# Eighteen-Letter Alphabets Aside: Fitting an Antibody to a Plant Helicase Protein

An arginine on a helix of the target sat at the center of this site, surrounded by loops from both antibody chains. The target was a helicase C-terminal domain-containing protein from rosids, possibly just one domain of it, and the binder was an antibody Fv. Nothing here was made or tested, and all structures and binding effects are predictions.

Target sequence: MLLSFQQSSVPLLFKTAERLLQVRGRGKCKFILAYVSRARSMDTLILDEASRHGMRMIEVDGTRSVVGNLQGVIYEITLN

Starting design: VH: EVKLVESGGGLVKPGGSLKLSCAASGFTISNYSISWVRQTADKRLEWVASITVLSFYHYSGSVKGRFTISRDIARNILYLQMSSLRSEDTAMYYCARDRPPGLYLAYWGQGTLVTVSA VL: DVVVTQTPLSLPVSLGDQASISCRSSQSLLFFNGSDLLEWYLQKPGQSPKLLIYKASNRASGVPDRFSGSGSGTDFTLKISRVEAEDLGVYYCFQDVQYPGTFGGGTKLEIK

A model of the two together, with the target as the first chain:
């Protein structure tokens, strides 16, 4: 699912993703995040949220691109 | 000990180019957000460019298209390639590293002076 | 862009006085976790800027307790309870919760 998020929705997204990964995959499933880096604090927010939920973010090779005046990438997110 | 040392400043004519270096020690440069911040003679501070902890590149509007931030991870050096220099780019250029989780510029180098003058 | 505005631009004091510096942001600096991501820096003469306060009210390591930060949302204050000679210099507030990161114009703390 490719989504662009406001800062205030990031914690809820990660909470929901953790629950789905726990119920369905026990670490076997992946959450796919299409991310656009909009601020330095958001990059830290994404890392902090993944860490808080015991998740590993792995960049999908070759997905870094320019999105308007910003940069984007696709991450695969799994439970540790 | 975290240490940042800038170099490469000097006098350059308008329209010219200059490449600044920031040698980092005591940490691995790719594990942190690291930034260039400049200070003009009137003591105003302006953020210039950053490579974030997620390896994204951001530029202030005043330098976008003219400056390129980059790094050499093997040598642990941050760079700022400056092109099409203008007199308003005259400043002391600092390299600064954040300190997660706080998102604050906790470590600063001593700066390198860039003077753009005819 | 988020504009942060400092007042006053110059703050003459006598040693031992209380000093108060204001920073006002054009947009809320409140982060989703309840923290206001507003920082204060001091640049002493001839030195690089040094972090004093992060998250509006937390003192950085080694910063004396005579420094305190307060405020939330858009209005922030740095107070120095008893100014010492080592406190002289220029104070800046800074936000980087929204591109581009922006500094206040600075407040010069100087002796009357």
């Amino acid at each position: 699912m490719l989504l662009s998020f406001q800062q205030s929705s990031v914690p809820l997204l990660f909470k929901t993703a953790e629950r789905l990964l726990q119920v369905r995959g026990r670490g076997k499933c992946k959450f796919i995040l299409a991310y656009v880096s909009r601020a330095r604090s958001m990059d830290t927010l994404i890392l902090d949220e993944a860490s808080r939920h015991g998740m590993r973010m792995i960049e999908v090779d070759g997905t870094r691109s320019v999105v308007g005046n910003l940069q984007g990438v696709i991450y695969e997110i799994t439970l540790n | 000990e975290v240490k940042l040392v800038e170099s490469g400043g000097g006098l350059v004519k308008p329209g010219g180019s200059l490449k600044l270096s920031c040698a980092a020690s005591g940490f691995t440069i790719s594990n942190y957000s690291i930034s260039w911040v400049r200070q003009t003679a009137d003591k105003r501070l302006e953020w210039v460019a950053s490579i974030t902890v997620l390896s994204f590149y951001h530029y202030s509007g005043s330098v976008k298209g003219r400056f390129t931030i980059s790094r050499d991870i093997a040598r642990n050096i941050l760079y700022l390639q400056m092109s099409s220099l203008r007199s308003e780019d005259t400043a002391m250029y600092y390299c600064a590293r954040d300190r997660p989780p706080g998102l604050y510029l906790a470590y600063w180098g001593q700066g390198t002076l860039v003077t753009v003058s005819a | 862009d988020v504009v942060v505005t400092q007042t006053p631009l110059s703050l003459p004091v006598s040693l031992g006085d209380q000093a108060s510096i204001s920073c006002r942001s054009s947009q809320s600096l409140l982060f989703f976790n309840g923290s206001d991501l507003l920082e204060w820096y001091l640049q002493k003469p001839g030195q690089s800027p040094k972090l004093l306060i992060y998250k509006a009210s937390n003192r950085a390591s080694g910063v004396p307790d005579r420094f305190s930060g307060s405020g939330s949302g858009t209005d922030f204050t740095l107070k120095i309870s008893r100014v010492e000679a080592e406190d002289l210099g220029v104070y800046y507030c800074f936000q980087d919760v929204q591109y581009p990161g922006t500094f206040g114009g600075g407040t010069k703390l100087e002796i009357k």

Binder residues are marked HC (heavy chain) or LC (light chain) and numbered sequentially along each chain. Residues without a chain label are the target's.

That arginine, Arg40, initially formed salt bridges with HC Asp98 and LC Asp96. CDR-H2 reached from its helix to the neighboring strands, while CDR-L1 lay near Gln7 and Leu45. Each candidate was built on the current lead and compared with it.

## HC Pro101→Tyr

Taken on its own, HC Pro101→Tyr appeared binding-neutral in the models. The CDR-H3 proline only grazed Thr44 and Asp48, and the larger tyrosine did no more. The starting design remained the lead.

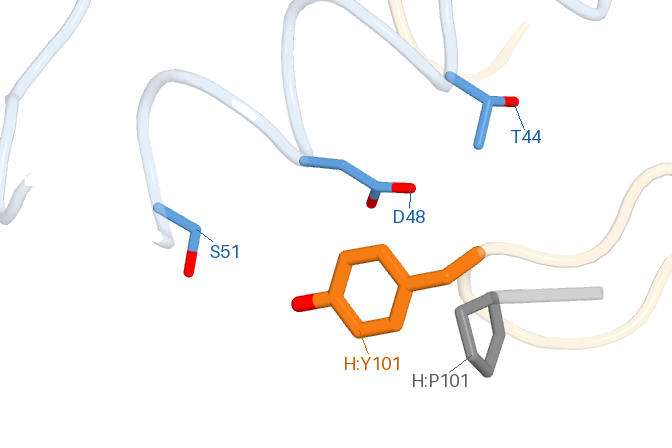
HC Pro101→Tyr, with the old side chain in gray, the new one in orange and target residues Thr44, Asp48 and Ser51 in blue. Only one of the repeated predictions is pictured each time, with dashes for its possible hydrogen bonds; some don't hold up in repeat predictions, and the text doesn't count them.

## LC Phe32→Val

Of the current lead and the LC Phe32→Val variant, the better predicted binder was the variant. The CDR-L1 phenylalanine had rested against Gln7, Pro11 and Leu45, whereas valine met Gln7, Ser8 and Met42. Next door, LC Phe31 traded Gln7 for Met42, and LC Asp96 gained a backbone hydrogen bond to Ser41. A smaller hydrophobic side chain may have let the loop settle against the methionine. This became the lead.

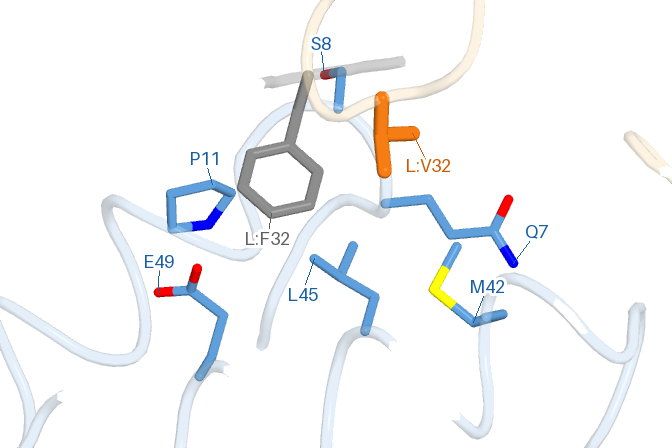
LC Phe32→Val near Gln7, Ser8, Pro11, Met42 and Leu45.

## HC Phe56→Gln

HC Phe56→Gln lowered predicted affinity. The CDR-H2 ring had nestled among Tyr35, Ser37, Asp43, Arg64, Gln71, Gly72 and Val73, where helix, loops and strands meet. The variant could not be placed reliably, but a flexible, polar amide is probably a poor replacement for that flat nonpolar surface. The lead stood.

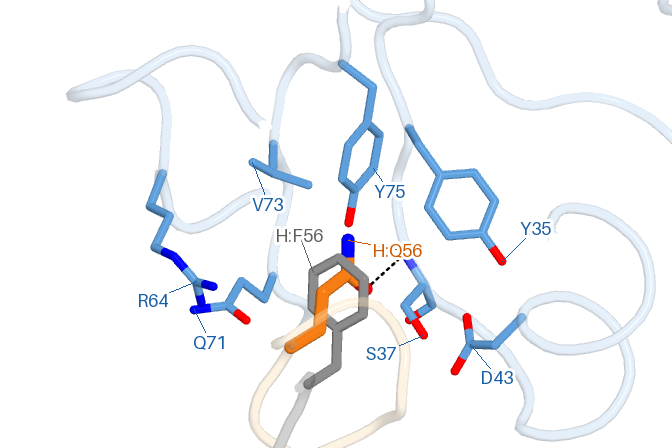
HC Phe56→Gln among Tyr35, Arg64, Gln71 and Val73.

## HC Asp98→Ser

Calculations indicated that HC Asp98→Ser disfavored complex formation. The CDR-H3 aspartate had paired with Arg40, while the short, neutral serine held no lasting contact. HC Ser33 also lost touch with Arg40, and LC Asp96 lost its bond to Ser41. Removing a charge beside the arginine likely loosened its surroundings, and the aspartate was kept.

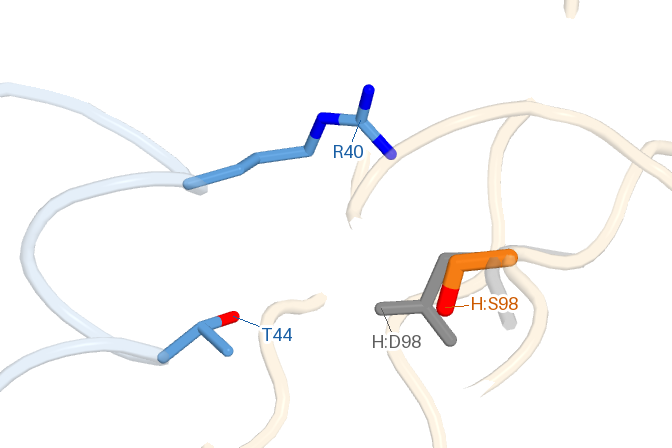
HC Asp98→Ser beside Arg40 and Thr44.

## HC Phe56→Thr

By itself, HC Phe56→Thr appeared to strongly disfavor binding in the models. No dependable pose emerged. Short and branched, threonine presumably could not span the space from Tyr35 to Val73 as the ring had. It was dropped.

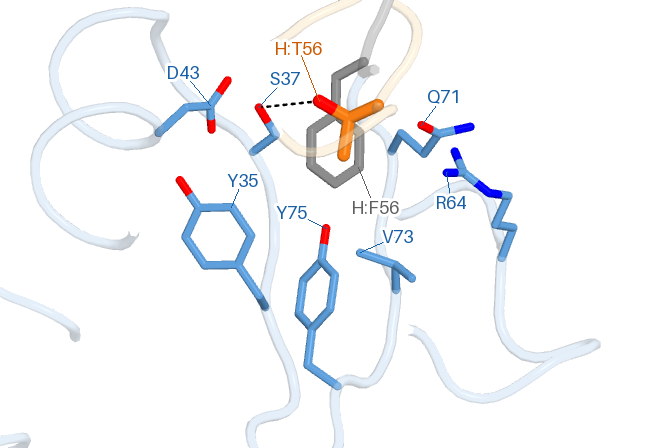
HC Phe56→Thr among Tyr35, Ser37, Arg64 and Val73.

## HC Tyr57→Phe/LC Tyr99→Arg

Between the current lead and HC Tyr57→Phe/LC Tyr99→Arg, the lead was expected to bind better, and it stayed. HC Phe57 preserved the backbone hydrogen bond to Gln71. In CDR-L3, LC Tyr99 had lain along Arg38, Ala39 and Arg40 and bonded to the Arg40 backbone, but its replacement merely brushed Arg38 and Leu70. HC Phe56 also lost Asp43. Adding positive charge beside the target's arginines is a plausible cause, though neither substitution was tried alone.

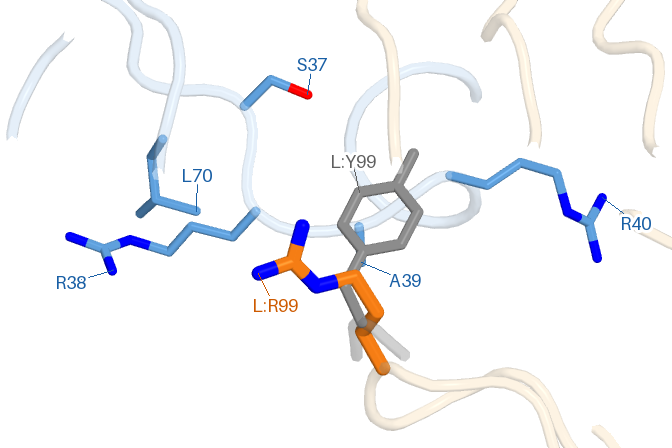
LC Tyr99→Arg near Arg38, Ala39, Arg40 and Leu70.

## HC Leu54→Val/HC Leu103→Ile

Together, HC Leu54→Val/HC Leu103→Ile reduced computed affinity. In CDR-H2, valine kept Asp43, Leu47 and the backbone bond to Arg64 but no longer reached Ile46. In CDR-H3, HC Leu103's faint contact with Arg40 gave way to nothing steady.

HC Ser35 and HC Ser50 gained hydrogen bonds to Arg40, but HC Ser33 lost that residue, HC Thr52 lost its bond to Asp43 and HC Phe56 lost Gly72. The shorter valine may have contributed, although the effects cannot be separated. The pair was discarded.

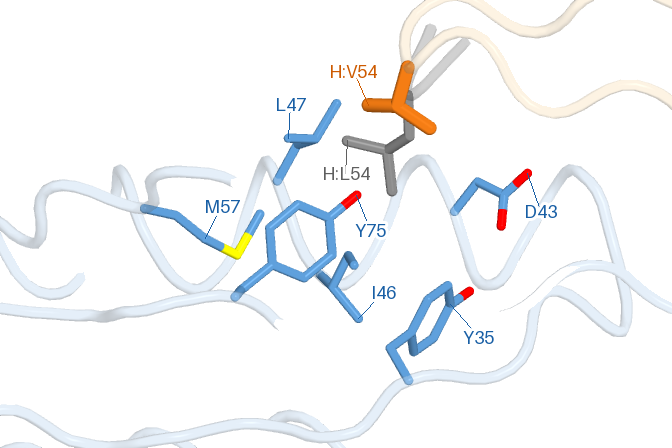
HC Leu54→Val facing Asp43, Ile46 and Leu47.

## HC Tyr104→Asn

HC Tyr104→Asn was calculated to be neutral toward complex formation. Both side chains only skimmed Arg40, suggesting that this CDR-H3 ring contributed little directly. HC Phe56 lost Asp43 without evident cost, and the lead was unchanged.

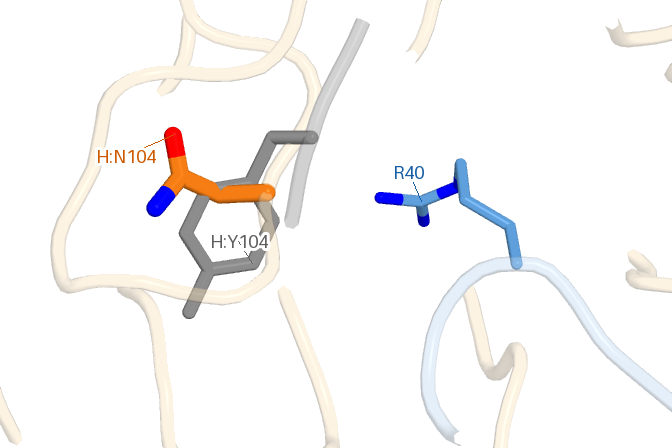
HC Tyr104→Asn beside Arg40.

## HC Val53→Leu

Alone, HC Val53→Leu looked neutral for predicted binding. Either hydrophobic residue at this CDR-H2 position leaned on Leu47. HC His58 and LC Tyr99 picked up Leu70 while LC Tyr99 stopped resting against Arg40, apparently an even trade. Valine stayed.

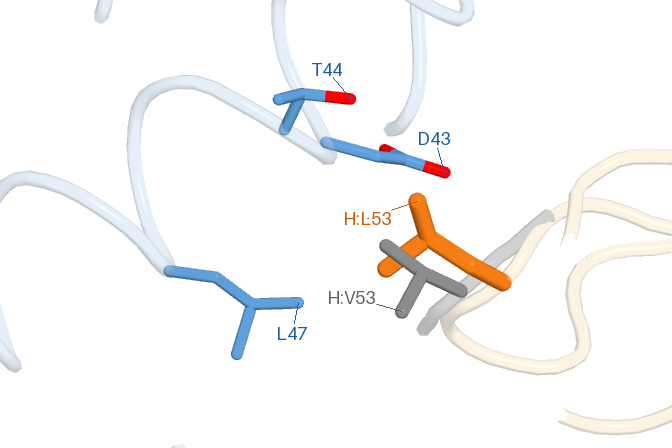
HC Val53→Leu near Asp43, Thr44 and Leu47.

## HC Phe56→Trp

Of the current lead and HC Phe56→Trp, the lead was the better predicted binder and was retained. Tryptophan is aromatic too, yet its placement was uncertain. With glutamine and threonine also falling short, the pocket by Tyr35 and Val73 seemed to select for phenylalanine's size and shape as well as its chemistry.

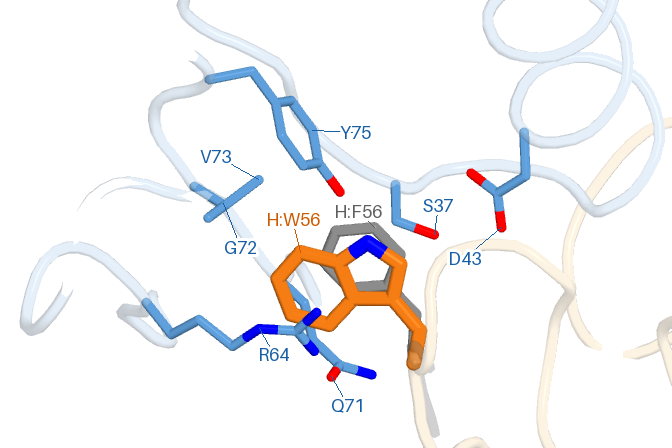
HC Phe56→Trp among Ser37, Arg64, Gln71 and Val73.

## HC Asp98→Thr

HC Asp98→Thr weakened predicted binding and was set aside. The models did not settle on a trustworthy pose. Like serine, threonine offers a hydroxyl but no charge, so it could not have replaced the salt bridge to Arg40.

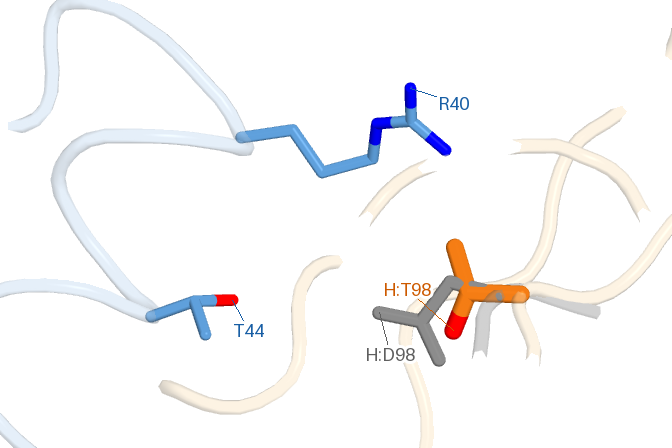
HC Asp98→Thr beside Arg40 and Thr44.

## HC His58→Phe

Calculations showed HC His58→Phe favoring complex formation. The CDR-H2 histidine had touched and hydrogen-bonded to Ser37. Phenylalanine gave up that bond but spread across Ser37, Arg38 and Ala39, and broader coverage of this loop may explain the gain.

HC Phe56 lost Asp43, LC Tyr99 lost Arg38, and the HC Asp98 salt bridge to Arg40 disappeared. That last loss suggests the aspartate's value lay partly in nearby charge or loop shape. This candidate became the lead.

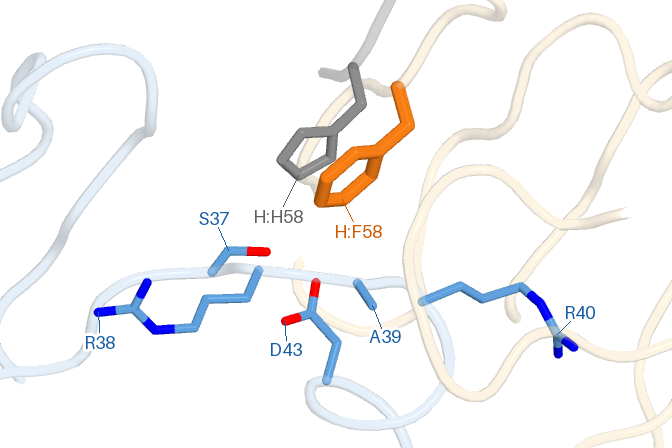
HC His58→Phe along Ser37, Arg38, Ala39 and Arg40.

## HC Leu54→Thr

On its own, HC Leu54→Thr was predicted to disfavor binding sharply. Leucine had fitted against Tyr35, Asp43 and Ile46, with a backbone bond to Arg64, while the variant had no reliable placement. Threonine shares valine's short reach and adds polarity, probably a poor match for this largely hydrophobic patch. Leucine was kept.

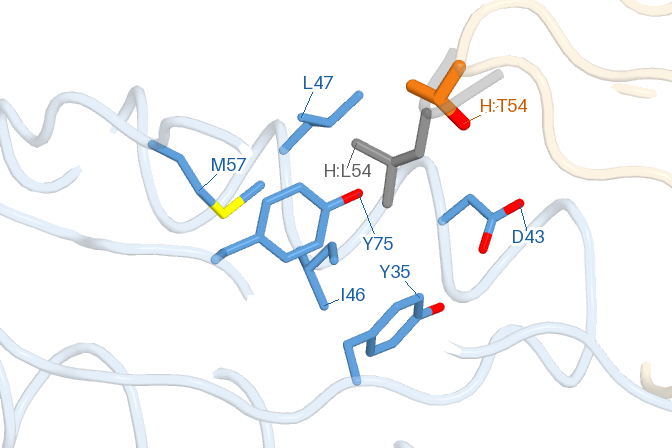
HC Leu54→Thr facing Tyr35, Asp43 and Ile46.

## HC Phe56→Asp

Between the current lead and HC Phe56→Asp, the lead was by far the better predicted binder. The variant's pose was again unresolved. Although Arg64 offered a possible charge partner, a small carboxylate would likely leave Tyr35 and Val73 uncovered and be costly to bury. Phenylalanine remained.

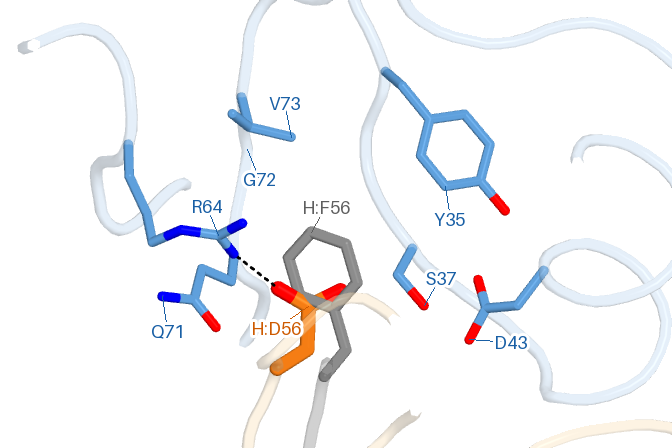
HC Phe56→Asp among Tyr35, Asp43, Arg64 and Val73.

## LC Val32→Pro

LC Val32→Pro left predicted affinity about the same. Valine sat against Met42, while proline lightly touched Ser9, Pro11, Met42 and Leu45. Both are compact and nonpolar, which may matter more here than any particular contact. The lead kept valine.

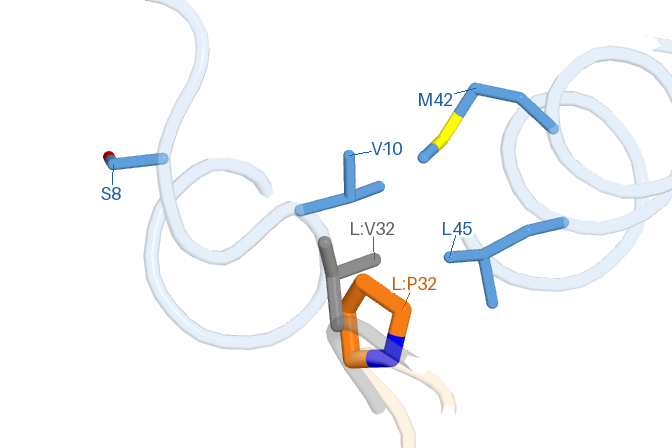
LC Val32→Pro near Ser8, Val10, Met42 and Leu45.

## HC Gly102→Pro/LC Phe31→Trp

In the calculations, HC Gly102→Pro/LC Phe31→Trp disfavored complex formation. The CDR-H3 glycine had grazed Thr44 and Asp48, and proline made no persistent contact. Tryptophan kept the phenylalanine's partners Ser41, Met42 and Leu45 and added Gln7. LC Val97 gained a backbone bond to Ser41, while HC Leu54 lost Ile46. The contacts do not clearly explain the decline, which could reflect a stiffened loop or a bulkier ring. Neither substitution was kept.

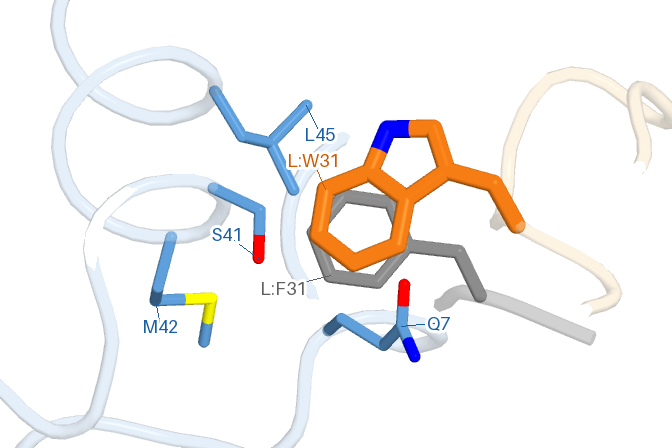
LC Phe31→Trp against Gln7, Ser41, Met42 and Leu45.

## HC Thr52→Ser/HC Leu103→Thr

Taken as a pair, HC Thr52→Ser/HC Leu103→Thr appeared to favor binding in the models. In CDR-H2, serine retained contact with Arg40 and Asp43, including the hydrogen bond to Asp43. HC Thr103 kept the backbone bond to Arg40 and the contacts with Ser41 and Thr44 that leucine made in this lead, and also nestled against Arg40. HC Phe58 shifted from Ser37 to Arg40. Smaller side chains may have allowed a closer fit around the arginine, though neither can be credited alone. Both were carried forward.

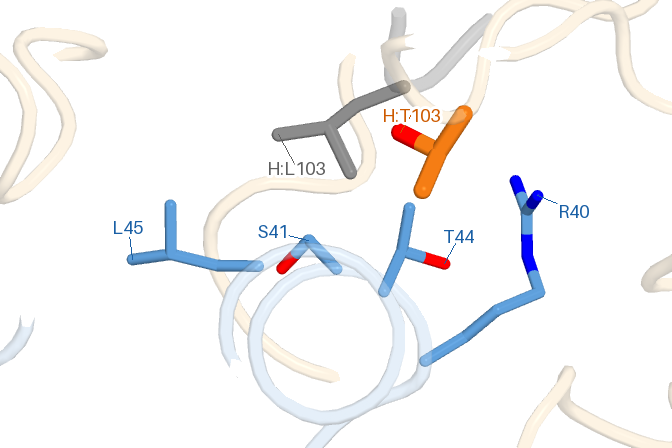
HC Leu103→Thr beside Arg40, Ser41 and Thr44.

## HC Ser55→Ala

Of the current lead and HC Ser55→Ala, neither was predicted to bind better. Both formed a backbone hydrogen bond to Arg64, so the hydroxyl at this CDR-H2 position seemed dispensable. Serine stayed.

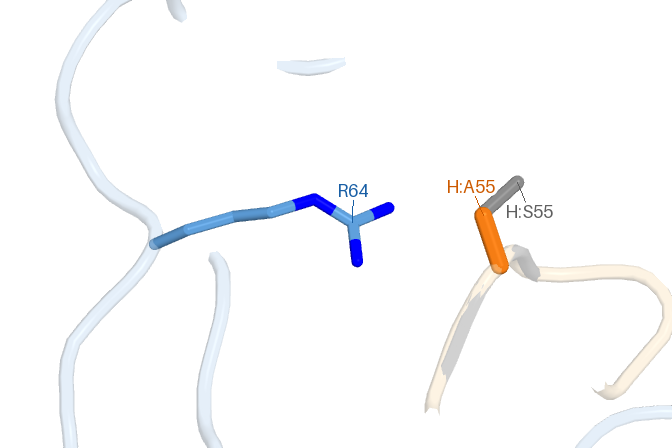
HC Ser55→Ala beside Arg64.

## The resulting design

The best design carried HC Thr52→Ser/HC His58→Phe/HC Leu103→Thr/LC Phe32→Val. It was predicted to bind far better than the starting antibody, with moderate confidence in the modelled interface.

Final design: VH: EVKLVESGGGLVKPGGSLKLSCAASGFTISNYSISWVRQTADKRLEWVASISVLSFYFYSGSVKGRFTISRDIARNILYLQMSSLRSEDTAMYYCARDRPPGTYLAYWGQGTLVTVSA VL: DVVVTQTPLSLPVSLGDQASISCRSSQSLLFVNGSDLLEWYLQKPGQSPKLLIYKASNRASGVPDRFSGSGSGTDFTLKISRVEAEDLGVYYCFQDVQYPGTFGGGTKLEIK

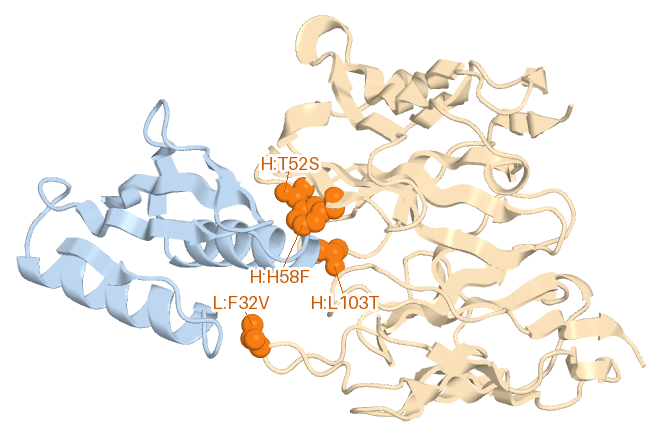
The whole final complex, with the target in pale blue, the binder in pale orange and side chains that differ from the start as orange spheres.

## What this target wants

The predictions favor a close, acidic setting for Arg40. LC Asp96 supplied the final salt bridge, and aspartate was preferred at HC 98 when tested, although its own bridge later vanished. The small hydroxyl-bearing pair HC Ser52 and HC Thr103 suited this stretch of helix.

Around that center, they favor well-sized hydrophobic side chains: phenylalanine at HC 56 by Tyr35 and Val73, leucine at HC 54 against Ile46, and phenylalanine at HC 58 over Arg38 and Ala39. Met42 was best served by a compact residue at LC 32 beside LC Phe31. HC 53, 55, 101 and 104 each tolerated the substitution tried.

The models argue against polar or oversized residues at HC 56, a short polar one at HC 54, and removing the charge at HC 98. More tentatively, since they were tried only in pairs, they also discourage arginine at LC 99, valine at HC 54 with isoleucine at HC 103, and proline at HC 102 with tryptophan at LC 31.